# Fitting a Minibinder to Dipeptidase PepE

A tryptophan stood out in the site on dipeptidase PepE. It projected from one of the target's strands, where two strands and a helix of a 66-residue minibinder met it. Every structure and binding effect described here was computed by a model, and none was measured.

The target: MVGGGNTWHLTRLLHEHKLIEPVRKRVIEDGIPYVGWSAGSNVACPTLKTTNDMPIVDPLKFDTFNFVPFQINAHYTDLTVKGHGGETREMRINEFIVANPDTYVLGLREGCMIWVENGTYTLKGLGEPTCKVFKNGQKTTEYTDLSKLKF

The starting binder: SRLRRILLMVGQTAEQMLEMFREAGLINDDQRIEFRSERREPDGTRVFVFTIHYADGTRRRLVIRD

This is the structural model for those sequences.
Amino acid sequence: MVGGGNTWHLTRLLHEHKLIEPVRKRVIEDGIPYVGWSAGSNVACPTLKTTNDMPIVDPLKFDTFNFVPFQINAHYTDLTVKGHGGETREMRINEFIVANPDTYVLGLREGCMIWVENGTYTLKGLGEPTCKVFKNGQKTTEYTDLSKLKF
Amino acid sequence: SRLRRILLMVGQTAEQMLEMFREAGLINDDQRIEFRSERREPDGTRVFVFTIHYADGTRRRLVIRD
Repeated sequence: MVGGGNTWHLTRLLHEHKLIEPVRKRVIEDGIPYVGWSAGSNVACPTLKTTNDMPIVDPLKFDTFNFVPFQINAHYTDLTVKGHGGETREMRINEFIVANPDTYVLGLREGCMIWVENGTYTLKGLGEPTCKVFKNGQKTTEYTDLSKLKF
Repeated sequence: SRLRRILLMVGQTAEQMLEMFREAGLINDDQRIEFRSERREPDGTRVFVFTIHYADGTRRRLVIRD
């Protein structure tokens, strides 16, 4: 199980202790469940690049566990940053997907979970949760059913 | 089961976490998990403490930072 904290610091620790490949082997080959919260959800992606966290340390490498074929923007919100002139999570993610045109980014909101089992992706949360899905060249839309996506 | 499970979460309540532990098979029928505390650190991080009770009478502390 991998918890929260700063994603840059967590990624540095994973590389310093050479934990990426041993943990990948246990999860992928041995079928040990992976559970990630906040920063732990980000490091389950191919890289940490879609974190909202401040880059407080050198991560040594951008690569993370690569358990899923998409990036997550954790704690996604449509709201603007209070007191700022209007940069949203969406604007930042739109810059990312232009530079990374083959990559999906999923905005994962508070109280939401993505359950991955046997290549199937299930969105769970309170009420009728939605996930905003970003891909270069496609209209950014809300999904309730992630099984319709081809990553 | 040995099927690969990957759960990616943000901003859950303690109740949601307990339900997830059961549904994901992270605790067996002969084990139980107990919510102990939740606190918020000055930087806004939420810290959850759980105790896992194993069938042999041993227990482990589980700390989740969100």

That tryptophan was the target's W37. The binder's first strand ran alongside it, hydrogen-bonded between two target strands. A script made substitutions in the best design so far, the incumbent, and each candidate was ranked against that design.

## The first strand and the chain ends

The first candidate carried V10→N at the end of the binder's first strand, where valine had rested against target A74, H75, L108 and E110. It ranked better and became the incumbent. Asparagine hydrogen-bonded to the backbone of target H75, L108 and R109, so its amide probably satisfied polar groups that valine could only cover.

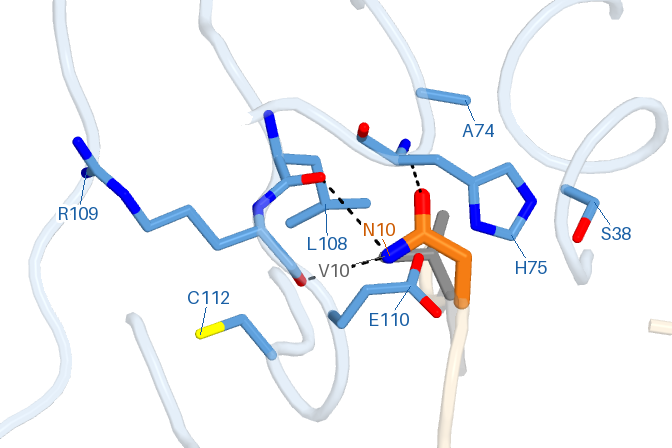
V10→N is shown with the old side chain gray, the new one orange, and target residues including H75, L108 and R109 blue. Each close-up shows one of several predicted models, with close polar atoms joined by dashes; some don't hold up in repeat predictions, and the text doesn't count them.

Next came E23→D in the helix and R65→K in the last strand. The glutamate had formed a salt bridge with target K124, and the arginine had touched target G4. The ranking hardly moved, and the incumbent stayed. The shorter aspartate lost the bridge while lysine kept the backbone bond to G4, suggesting that the bridge mattered little.

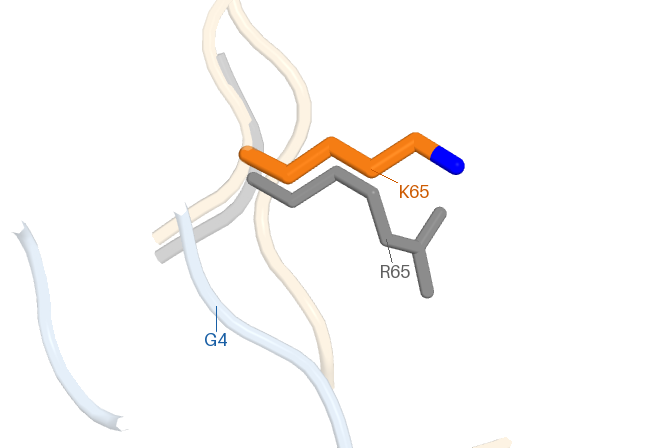
R65→K is shown beside target G4.

L3→P altered a loop residue with no steady partner, and I6→L a strand residue lying against target Y34, F67 and V116. Together they gave a predicted gain, and both were kept. Proline reached target V27, I28 and F67, while leucine retained isoleucine's partners. The added nonpolar contact may have helped, though neither substitution was tried alone.

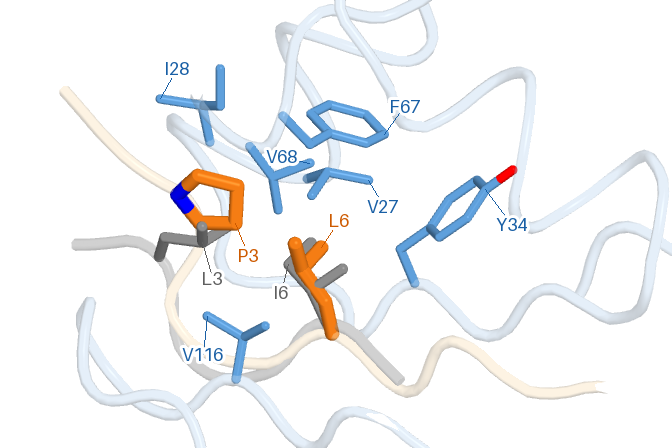
L3→P and I6→L are shown with target V27, I28, Y34, F67 and V116.

## The strands and the neighbouring helix

One candidate combined L8→A, Q12→F and A24→F. Leucine had sat among target Y34, S41, A44 and I72, glutamine had bonded to the backbone of target C112, and alanine had touched target W115. It ranked far worse. Both phenylalanines found additional partners, but the side chain at binder position 8 reached only S41, so an underfilled pocket was a plausible cause.

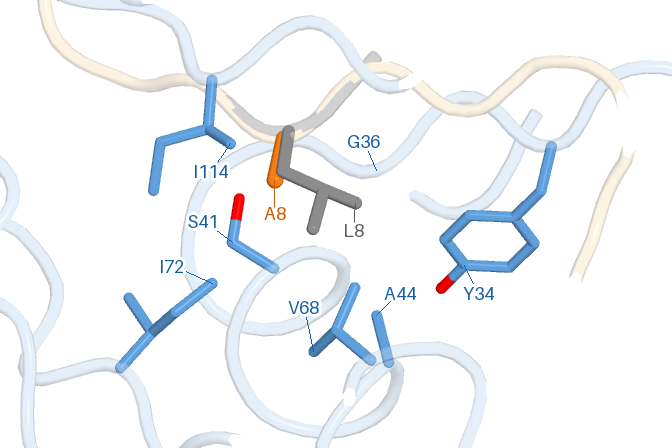
L8→A is shown among target Y34, S41, A44 and I72.

D66→W replaced the binder's last residue, which had touched target W37 and hydrogen-bonded to target S38. The predicted loss was large, and the binder could not be placed reliably. Perhaps the bulky ring did not fit where a small polar group had.

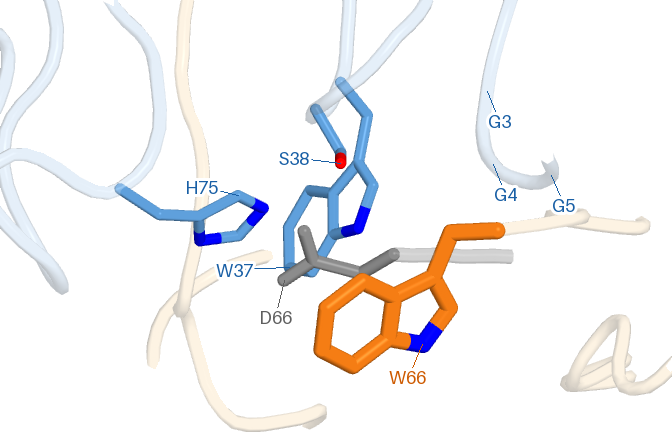
D66→W is shown near target W37, S38 and H75.

L8→N, N10→L and Q16→D changed the leucine beside target Y34, the asparagine bonded to target H75, and a helix glutamine bonded to target G111. This candidate ranked far worse, with no trustworthy pose. Putting an amide in a greasy pocket and a hydrocarbon in a polar one may have spoiled both.

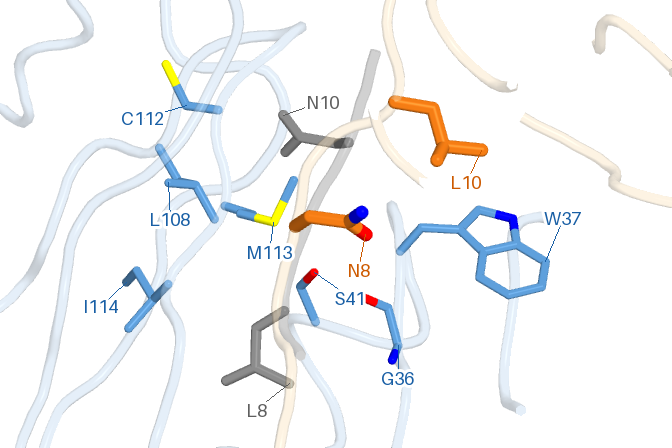
L8→N and N10→L are shown with target S41, L108 and I114.

Q12→F and A24→F, beside target C112 and W115 respectively, returned with M17→N, at a helix methionine that had leaned on target W37. The trio ranked better and entered the incumbent. Binder F12 covered target G111, C112 and M113, binder F24 met target M113, W115 and K124, and the new asparagine hydrogen-bonded to W37. Any of these could have helped. The result also pointed to L8→A as the likely liability when these phenylalanines first appeared.

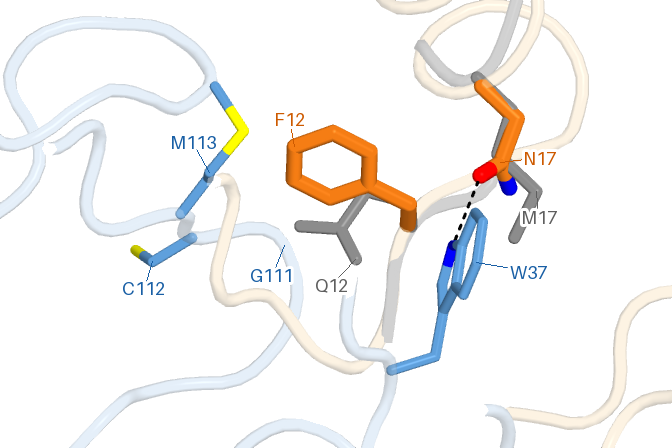
Q12→F and M17→N are shown with target W37, G111, C112 and M113.

N10→F and F24→G replaced the amide bonded to target H75, L108 and R109 and the ring against target W115. A large predicted loss followed, without a dependable structure. Crowding at the strand's end or a helix loosened by glycine might have been responsible.

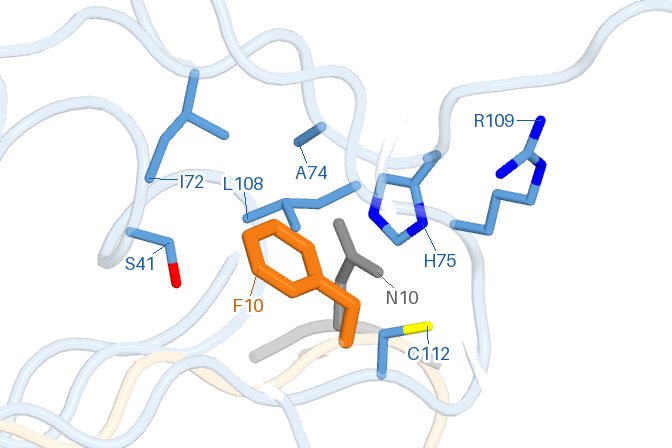
N10→F is shown among target A74, H75, L108 and R109.

## The leading loop and the strand's far end

S1→Q, at a serine that only grazed target I28, came with N10→I, at the asparagine bonded to the target's backbone. The pair ranked far worse. Glutamine remained peripheral, while isoleucine occupied the pocket without the side-chain hydrogen bonds to target H75, L108 and R109. Their absence was the likeliest explanation.

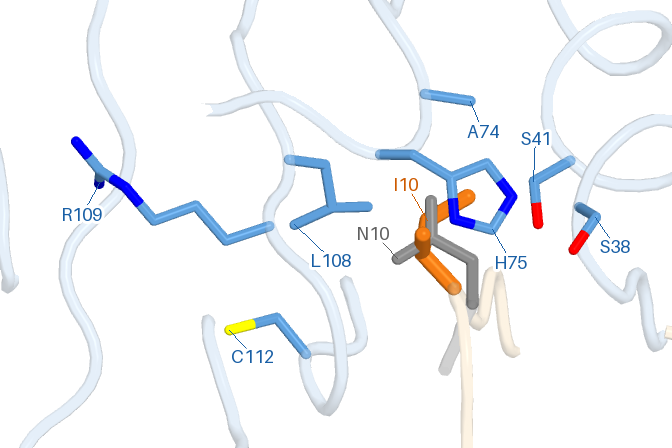
N10→I is shown with target S38, H75, L108 and R109.

Then came S1→G, R4→L and Q16→A. Serine had brushed target I28, arginine had shared a backbone bond with target N118, and glutamine had engaged target G111 and L126. The outcome was a large predicted loss. Both hydrogen bonds disappeared and binder P3 lost its nonpolar partners, suggesting a displaced loop as well as a less anchored helix.

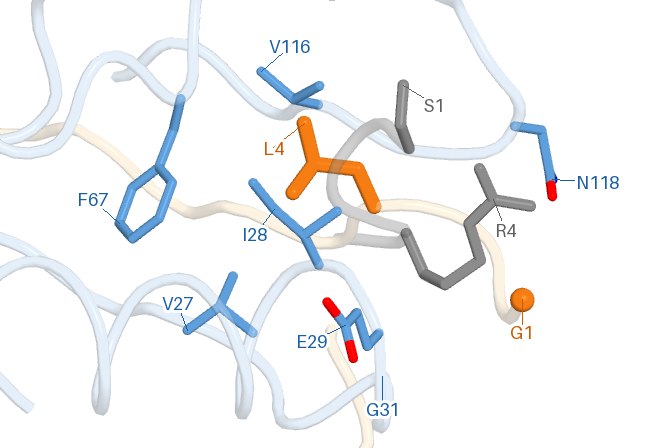
R4→L and S1→G are shown near target I28, E29, F67 and N118.

## The helix face and the strands beside it

M20→W, F21→M and I64→P changed three residues touching target W37, with the phenylalanine also meeting target M1. The candidate ranked worse. Proline still touched W37, but the new tryptophan lay against target M113 and the methionine had no steady partner. Thinner packing around W37 may have been the cost.

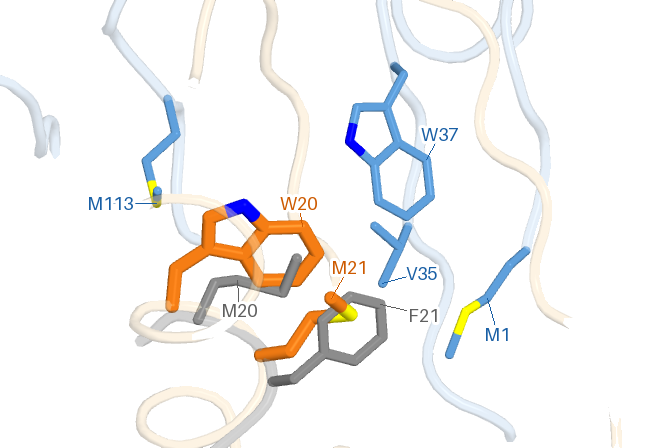
M20→W and F21→M are shown with target M1, V35, W37 and M113.

L8→A, N10→P and D66→V altered residues that had contacted target Y34, H75 and W37, respectively. This combination ranked far worse, and its pose was uncertain. Proline cannot donate a backbone hydrogen bond and may have disrupted strand pairing, though its share could not be separated from the others.

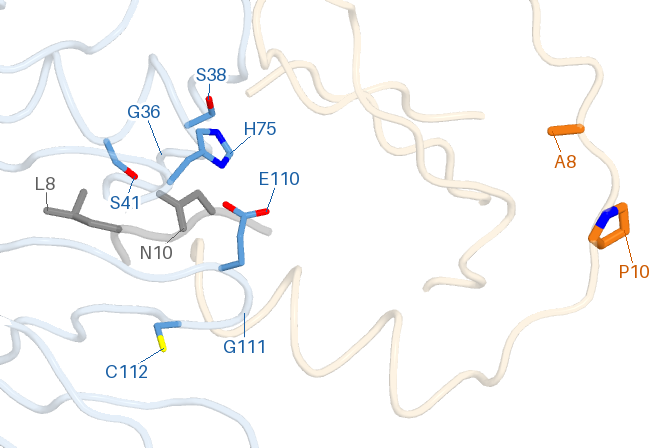
N10→P and L8→A are laid onto the earlier design's pose, near target S41, H75, G111 and C112.

F21→Y added a single hydroxyl to the ring against target M1 and W37. The predicted loss was large. Tyrosine kept both partners, but binder M20 left W37, and binder N10 and Q16 each lost a hydrogen bond. The hydroxyl may have shifted the helix, although the ring's own contacts did not explain so great an effect.

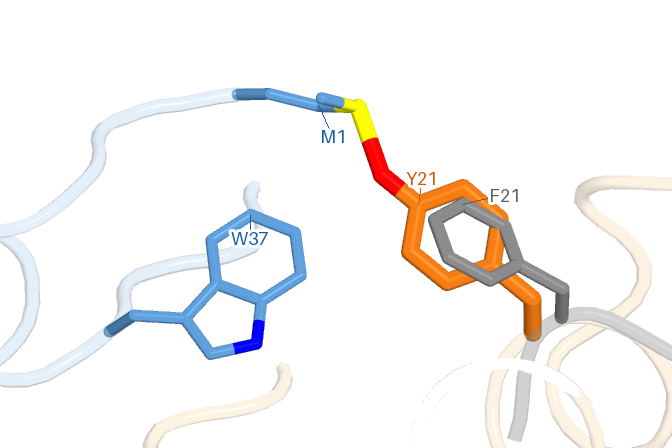
F21→Y is shown against target M1 and W37.

L26→V shortened a residue just beyond the helix that had rested on target V35. It ranked worse. Valine only skimmed target M1 and V35, and binder E23 lost its salt bridge. Leucine's longer reach probably suited this gap.

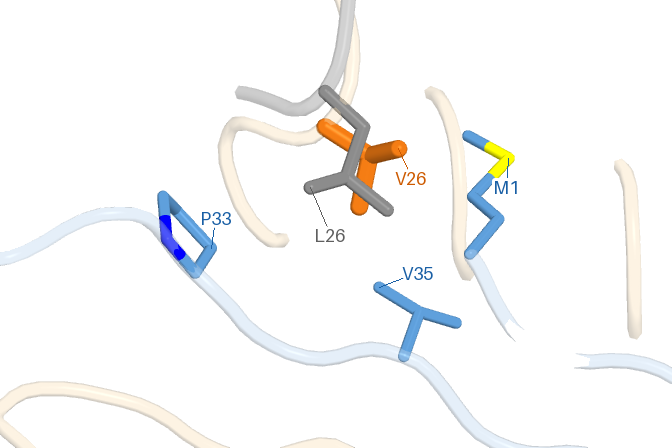
L26→V is shown near target M1, P33 and V35.

F24→R exchanged the ring lying against target M113, W115 and K124 for a positive side chain. It brought a large predicted loss. Arginine touched only K124, itself positive, so repulsion probably compounded the loss of aromatic packing.

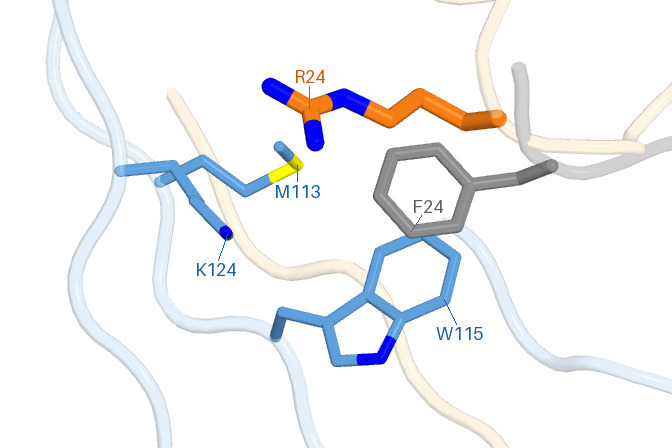
F24→R is shown with target M113, W115 and K124.

## Both ends of the first strand

R5→L and F12→N replaced an arginine salt-bridged to target E117 and the ring over target G111, C112 and M113. The candidate ranked far worse, and no reliable complex emerged. Removing the charge pair, the ring or both could have been responsible.

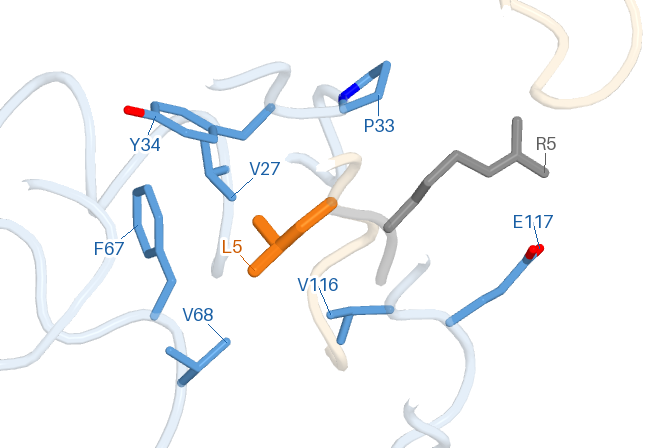
R5→L is shown near target P33, Y34 and E117.

## The whole interface

The last incumbent was the best design overall. It carried L3→P, I6→L, V10→N, Q12→F, M17→N and A24→F, and ranked far better than the start, with a confidently predicted interface.

Its sequence: SRPRRLLLMNGFTAEQNLEMFREFGLINDDQRIEFRSERREPDGTRVFVFTIHYADGTRRRLVIRD

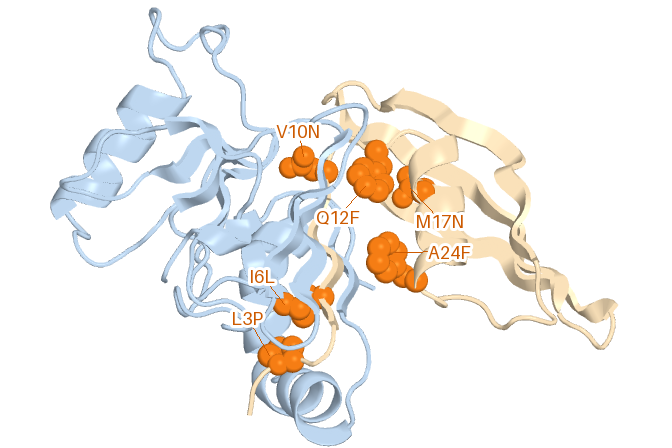
The final complex is shown with the target pale blue, the binder pale orange, and side chains that differ from the start as orange spheres.

The predictions favored a binder strand, positions 5 to 10, paired with the target on both sides. Along it they preferred leucine in the pocket at position 8 and, most clearly, asparagine at 10 to bond with the target's backbone. On the binder's helix they favored phenylalanine at 21, against target W37, and at 24, against target W115, followed by leucine at 26. Binder P3, R5, L6, F12, Q16 and N17 had support only from combined substitutions.

The predictions disfavored a hydroxyl on the ring at binder position 21, a positive charge at 24, a shorter side chain at 26 and tryptophan at 66. Every candidate that shrank or made polar binder L8, or traded N10 for a nonpolar residue, also ranked far worse, though each carried other substitutions too.